# Reading a nanobody interface on a cyanobacterial adhesin-like protein

The nanobody covers a surface where a hydrophobic patch of strand and helix meets two loops, one polar, the other mixing acidic and nonpolar residues. This surface belongs to a surface-adhesin protein E-like domain-containing protein from Cyanophyceae.

Target sequence: MRLRRLILASITTFFTTLPAAADQWVFVARDHNDIDYYVDPEFVERRHNTVWFWQMSVFPEPDEQGLLARKTYSAMICPLRAWRPVAIARFNVQGELITRTQLSNDEPLQFFTSGSVGEAIWKLVCQTEDFS

Starting nanobody: QVKLEESGGGLVQAGRSLRLSCAASEHLSSFDIVGWFRQAPGKERESVAVIQVFGGITSYADSVKGRFTISRDNAKKTLYLQMNSLKPEDTAVYYCAAFSYSEGDRFSWGQGTQVTVSS

Structure prediction before any mutation:
């Protein structure tokens, strides 16, 4: 319980202090729907086998609510090749926040396949193939 | 170091079932995540199914949803994978794995058990 509380508190602290500017985004990939994916390498936190980082999806066109970009604070468990979202923030064409959601620690882990955007992100943030 | 030992693999015809077991040297509740991975020749290791121990949440790869079921018996320190409706593409070495955020991010996996699915 204490370790989970410390992990949760650390994640919550990050979420409440989302940077408004000075983000440095590294382009990762564009998918077949023309969505661009980025990772912010400056805010990557590492604990041996787990990486917490910001990723961003930029859509080719705004949706009906004006959503153009989604920033996701994600936890990647590198040796499991698995990840979950921790927090999600949505932005319009002017860069204004539309919504912000803190996700529970019980958010299900997600996997990715070879050749996917998820694998490309994994290769970037995990930086190595050796997990033992 | 936790020891994980897989068993139950073998040669089986497509459409049939197998049940894999993984015996652990310590209680499964000492980990945050337990699960099954597989690796086919020339391919990357992929997660098949995991249990997030706190909360009992299960997650499956899309390729196995509806066919595979992960479960555990805490008293026996054993993790299971029930594999139904097997396909040739399920052919791989299957590994049991356990992960904990505590104590420097413990991660362990076993030696693997071969599953071969013939058409």

All structures and outcomes here are computed estimates of interface quality, untested by experiment. Numbering runs sequentially along each chain, without an antibody scheme. Each variant is made from and compared with the incumbent, the best design so far.

## Q52N

What happens when the binder's CDR2 glutamine becomes a shorter amide?

Prediction: Q52N is expected to be a far weaker binder. Gln52 hydrogen-bonds to the backbone of target Glu107 and Leu109 and rests against Leu109. Asparagine may fall short of that backbone, though no reliable pose emerges to confirm this.

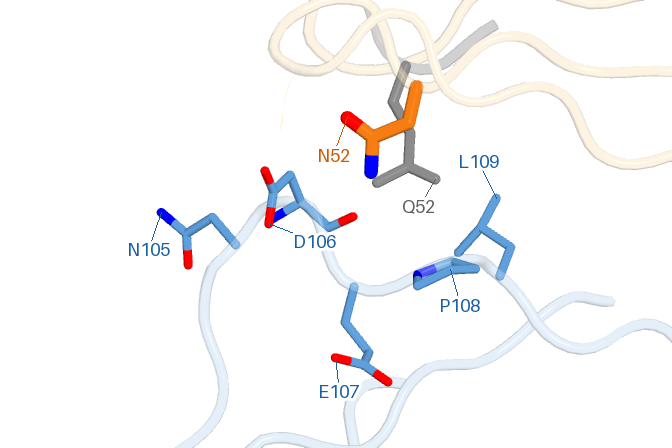
Q52N beside target Asn105 to Leu109, with the old side chain gray, the new one orange and target residues blue. In every panel, a dashed line is a polar contact in that particular model; the text counts only contacts that most of the models share.

## Q52I

Does a nonpolar isoleucine suit the same position?

Prediction: This replacement is predicted to be severely damaging. The complex cannot be modelled with confidence, but isoleucine has no side-chain group able to make the hydrogen bonds of Gln52, a plausible cause.

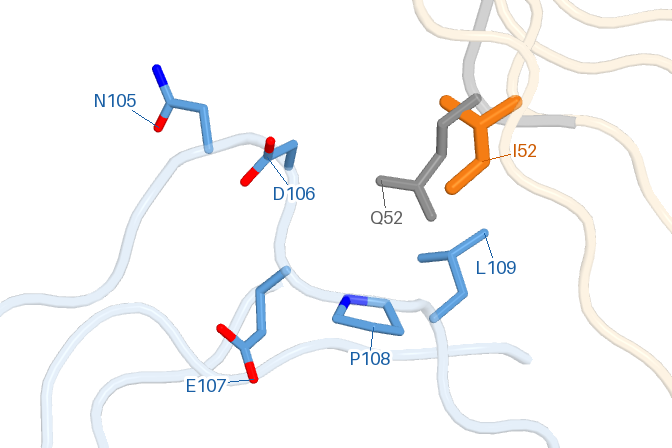
Q52I beside target Asn105 to Leu109.

## I57D

How does an aspartate fare further along CDR2?

Prediction: A much weaker binder is expected. Ile57 lies against target Asp106 and Pro108. The variant's placement is uncertain, but aspartate could repel the former and would offer little nonpolar surface to the latter.

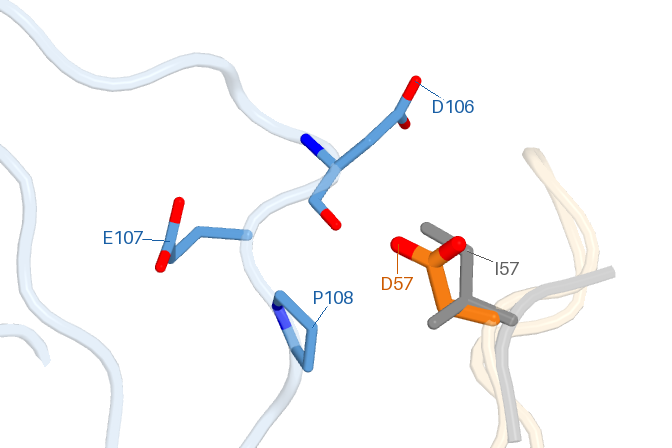
I57D laid onto the incumbent's pose, with target Asp106, Glu107 and Pro108.

## F107N

What if a CDR3 phenylalanine gives way to a small amide?

Prediction: F107N is predicted to be highly damaging. The binder's Phe107 covers Pro79 and Leu80 on the target helix. Polar asparagine probably matches that greasy surface poorly, although there is no dependable pose to inspect.

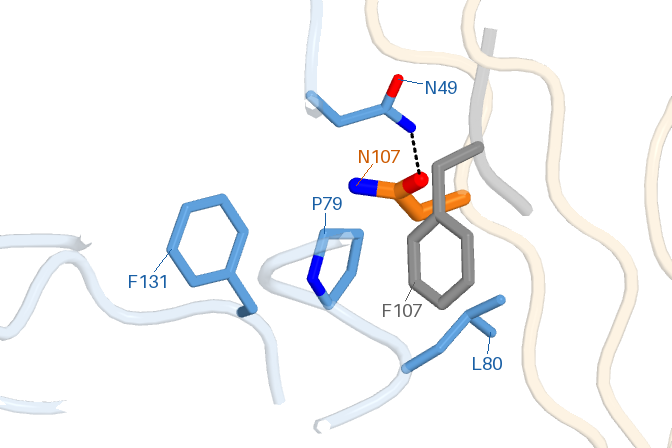
F107N with target Asn49, Pro79, Leu80 and Phe131.

## F54A

What follows from trimming a CDR2 phenylalanine to alanine?

Prediction: F54A is predicted to be advantageous, and the variant becomes the incumbent. Phe54 only grazes target Asp106, and Ala54 makes no lasting contact. Shedding a bulky ring with little to do may help, but the contacts do not explain the gain.

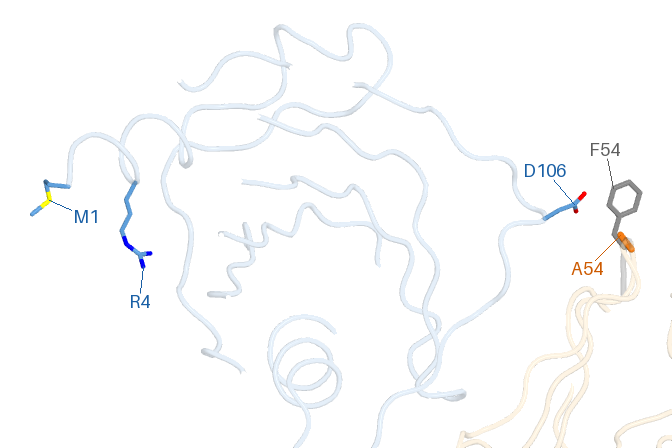
F54A with target Met1, Arg4 and Asp106.

## Q52K

Can a long, positive lysine stand in for the binder's Gln52?

Prediction: The variant is expected to bind far more weakly. Lys52 still touches target Leu109, but bonds to the backbone of Asn105 in place of Glu107 and Leu109, and brings its charge near target Arg84. Binder Ile33 and Asp105 also lose contacts. Repulsion may compound the loss of glutamine's bonds.

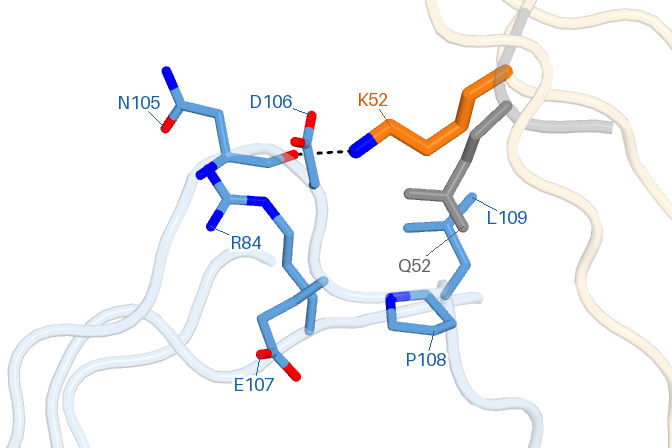
Q52K with target Arg84 and Asn105 to Leu109.

## I33D

How does CDR1 respond to aspartate in place of isoleucine?

Prediction: I33D is predicted to be damaging. Ile33 bridges target Leu80 and Leu109, whereas Asp33 reaches only Leu80. The pose shifts, and although new packing forms elsewhere, binder Gln52 loses its hydrogen bonds. A charge between leucines appears to unsettle the wider interface.

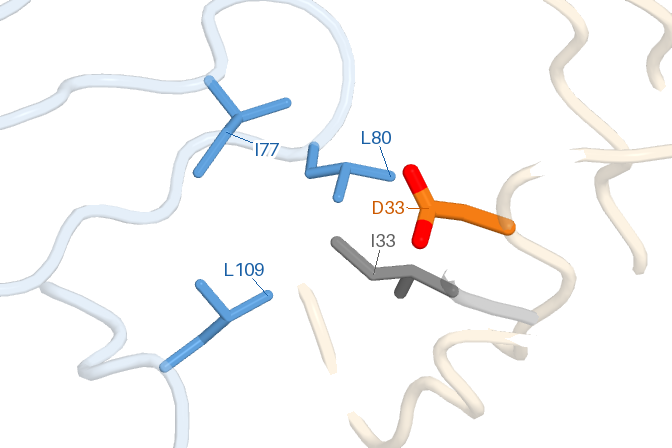
I33D with target Ile77, Leu80 and Leu109.

## Q52V and Y101N

What comes of pairing valine in CDR2 with asparagine in CDR3?

Prediction: Together they are expected to give a far weaker binder. No trustworthy pose results. Valine cannot reproduce Gln52's hydrogen bonds, and asparagine lacks the ring of Tyr101, which meets target Ile77. The other replacements at position 52 make valine a suspect, but neither change is isolated.

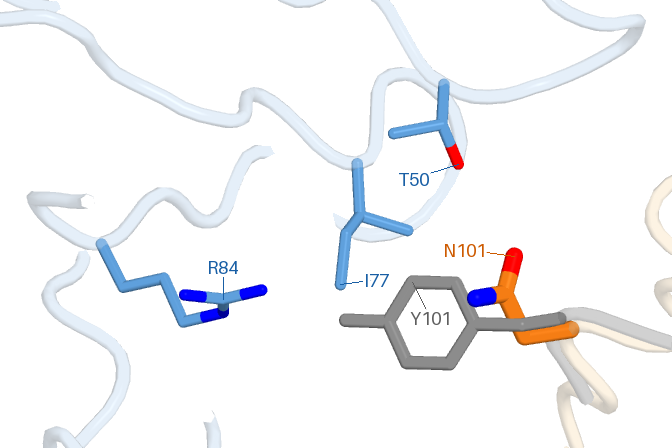
Y101N laid onto the incumbent's pose, with target Thr50, Ile77 and Arg84.

## D105Y

Is an aromatic ring a match for position 105 in the binder's CDR3?

Prediction: A weaker binder is expected. Asp105 nestles against target Arg47, His48 and Asn49 and hydrogen-bonds with Asn49 and Thr50. Tyr105 keeps only the His48 contact, suggesting that bulk does not make up for those polar bonds.

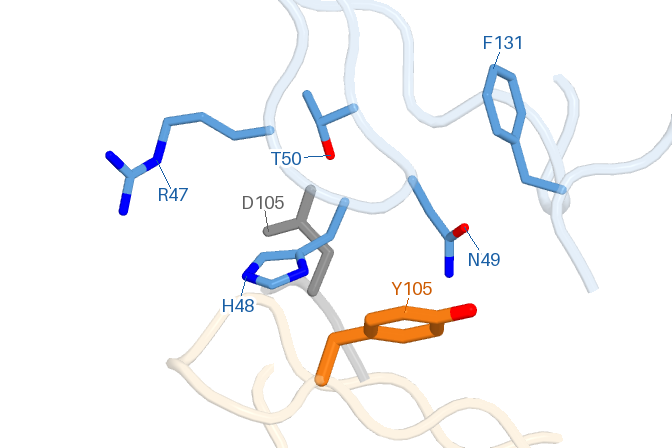
D105Y with target Arg47 to Thr50 and Phe131.

## F107V

What if the binder's Phe107 shrinks to valine?

Prediction: This replacement is predicted to be advantageous and joins F54A in the incumbent. Val107 still meets target Pro79 and Leu80, and binder Phe99 now reaches Leu80 too, although Asp105 lets go of target Arg47. Set beside F107N, this suggests that nonpolar character matters more here than size.

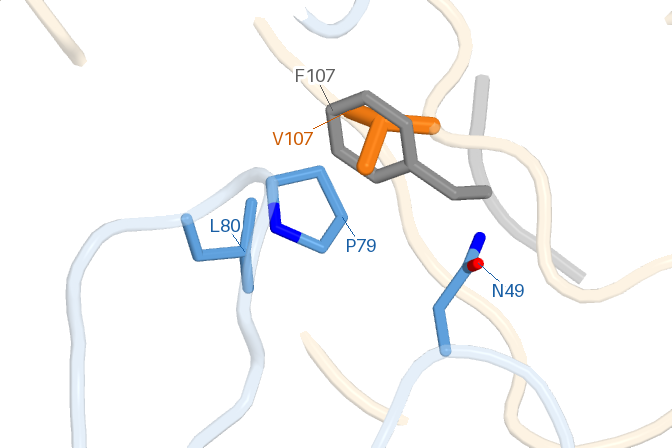
F107V with target Asn49, Pro79 and Leu80.

## S59N and Y101P

How do asparagine in CDR2 and proline in CDR3 fare together?

Prediction: The pair is predicted to be very damaging. Asn59 stays against target Phe111 but lacks Ser59's bond to the Leu109 backbone. Pro101 gives up Tyr101's faint contact with target Thr50 and Ile77, and binder Ser47 and Gln52 also lose hydrogen bonding. Proline may reshape CDR3, but either replacement could be responsible.

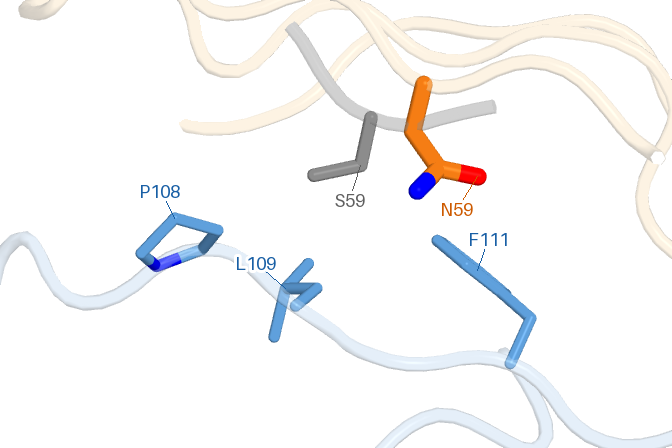
S59N with target Pro108, Leu109 and Phe111.

## I57K and D105Y

What does lysine in CDR2 do alongside tyrosine in CDR3?

Prediction: This variant is expected to be a much weaker binder. Lys57 retains target Pro108 but loses Asp106, so the opposite charges form no salt bridge. Tyr105 touches target Arg47 and His48 and keeps its own backbone bond to Asn49, while the bond to that residue's backbone disappears. Both replacements may contribute.

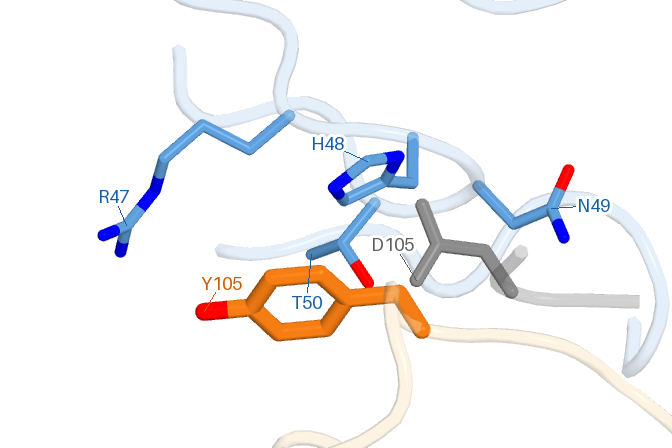
D105Y with target Arg47 to Thr50.

## D105L

Can leucine, similar in shape but nonpolar, take over from the binder's Asp105?

Prediction: D105L is predicted to be severely damaging. Asp105 touches target His48 and hydrogen-bonds with Asn49, while Leu105 holds no stable contact. This target loop seems to need hydrogen-bond acceptors as well as a matching shape.

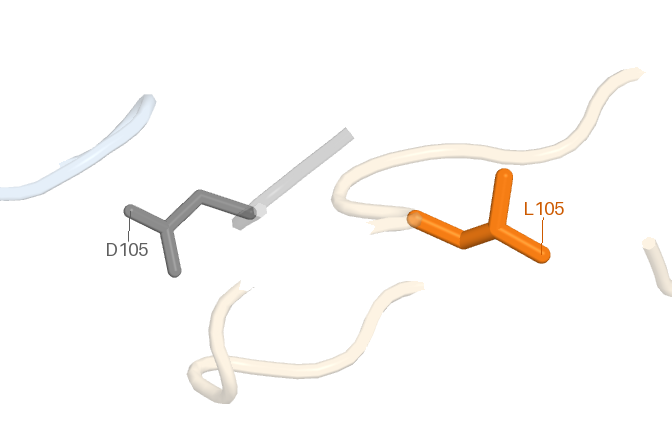
D105L, with the incumbent laid onto the variant's pose and no target residue near enough to draw.

## V50H

What happens when a CDR2 valine grows into histidine?

Prediction: Far weaker binding is expected. The binder's Val50 sits against target Leu109 and Phe111, and His50 keeps only Phe111. Binder Asp105 loses its bond to the target Asn49 backbone. A new salt bridge from framework Glu44 to target Arg81 apparently cannot offset a larger, polar ring in this hydrophobic spot.

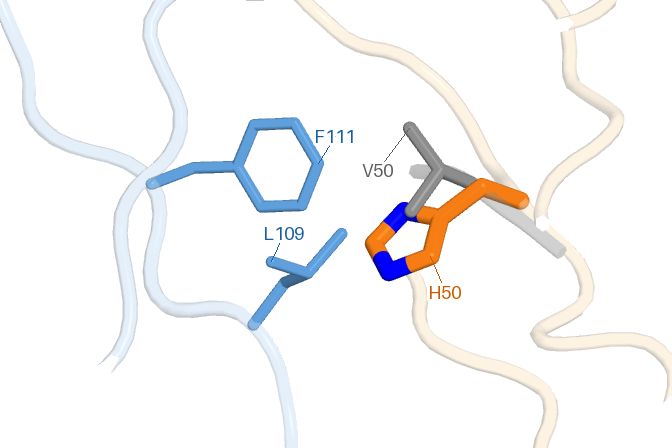
V50H with target Leu109 and Phe111.

## I33E

Does glutamate, with its longer reach, suit position 33 in CDR1?

Prediction: I33E is predicted to be highly damaging. Its pose is unresolved, but as with aspartate, the likely problem is a charge where Ile33 offers hydrocarbon to target Leu80 and Leu109.

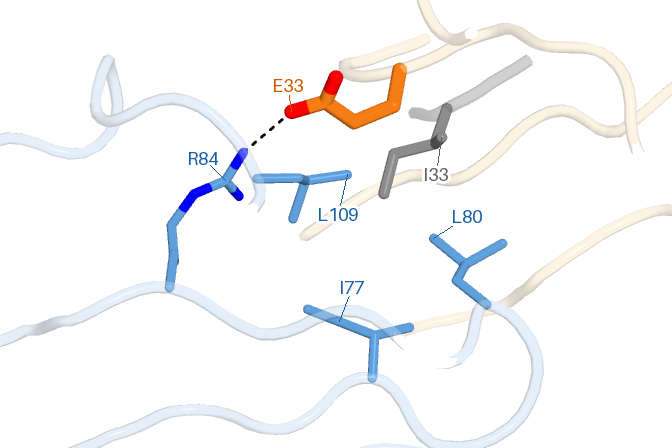
I33E with target Ile77, Leu80, Arg84 and Leu109.

## F99R

What if arginine replaces the phenylalanine early in CDR3?

Prediction: F99R is predicted to be tolerated, with about the same result, so the incumbent keeps Phe99. That residue leans on target Ile77 and Leu80. Arg99 retains Ile77 and exchanges Leu80 for hydrogen bonds to target Asn49 and Thr50. At this border of polar and nonpolar surface, gains and losses seem to balance.

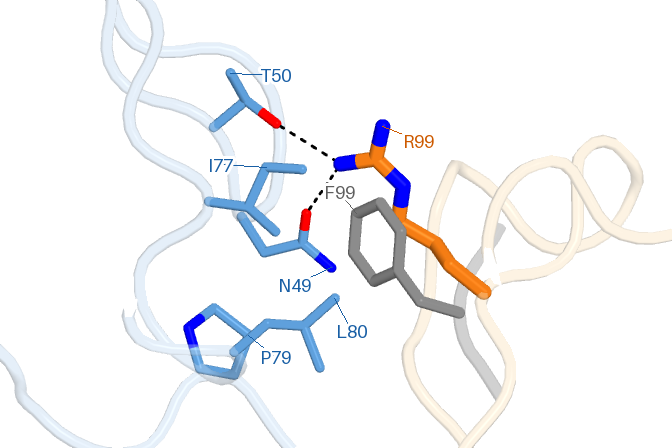
F99R with target Asn49, Thr50, Ile77, Pro79 and Leu80.

## E103D and D105E

What results when two CDR3 acids trade lengths?

Prediction: The variant is expected to be a stronger binder and becomes the incumbent. Binder position 103 has no persistent contact before or after. Glu105 hydrogen-bonds to the backbone of target His48, Asn49 and Thr50 and to the Thr50 side chain. Binder Phe99 and Tyr101 also settle against Thr50, while Val107 leaves target Leu80. Glutamate's reach is a plausible cause, though neither replacement is tested alone.

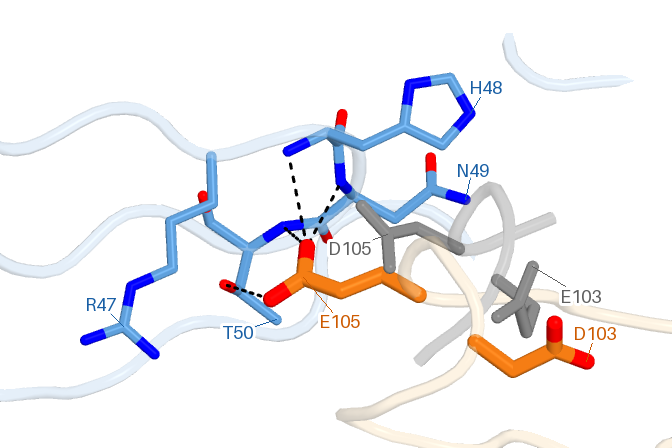
D105E and E103D with target Arg47 to Thr50.

## S59A

What is the effect of removing the hydroxyl from CDR2's Ser59?

Prediction: S59A is predicted to be very damaging. Ala59 still touches target Phe111 but cannot bond to the Leu109 backbone. Binder Val50 also loses Leu109, and Phe99 and Tyr101 leave target Thr50. The hydroxyl may help align the whole interface.

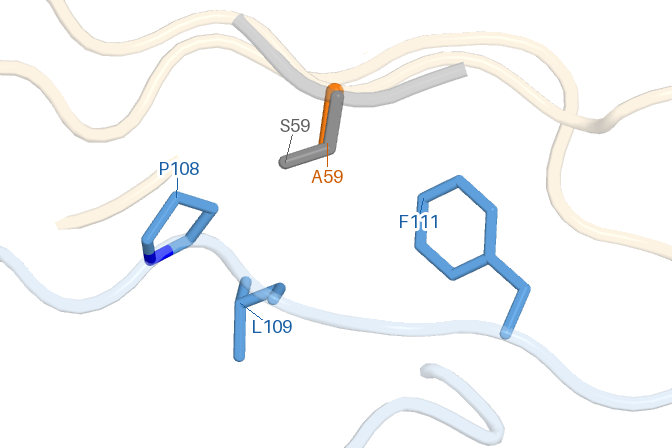
S59A with target Pro108, Leu109 and Phe111.

## The resulting design

The overall best design carries F54A, E103D, D105E and F107V and is expected to be a far stronger binder than the start.

Final nanobody: QVKLEESGGGLVQAGRSLRLSCAASEHLSSFDIVGWFRQAPGKERESVAVIQVAGGITSYADSVKGRFTISRDNAKKTLYLQMNSLKPEDTAVYYCAAFSYSDGERVSWGQGTQVTVSS

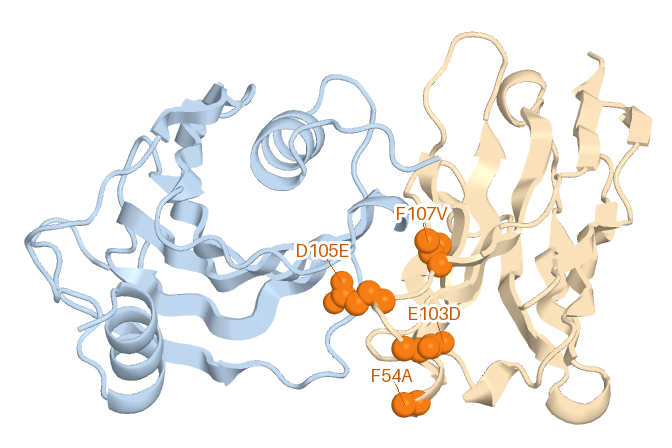
The final complex, with the target pale blue, the binder pale orange and the side chains that differ from the start as orange spheres.

## What this target wants

Around target Pro79, Leu80, Leu109 and Phe111, the predictions favor modest nonpolar side chains on the binder: Ile33, Val50 and Val107, backed by framework Phe37, Ser47 and Trp109. Binder Ile57 likewise suits target Pro108. Near target Ile77, binder position 99 accepts phenylalanine or arginine, while peripheral position 54 does better with alanine than phenylalanine.

Along the target's loops, the predictions favor hydrogen bonds to exposed backbone. Binder Gln52 and Ser59 serve the stretch from Glu107 to Leu109. An acid at binder position 105, best as glutamate alongside Asp103, serves target His48 to Thr50.

They disfavor acids at binder positions 33 and 57, histidine at 50, asparagine at 107, leucine or tyrosine at 105, and replacements that give up the hydrogen bonds of Gln52 or Ser59.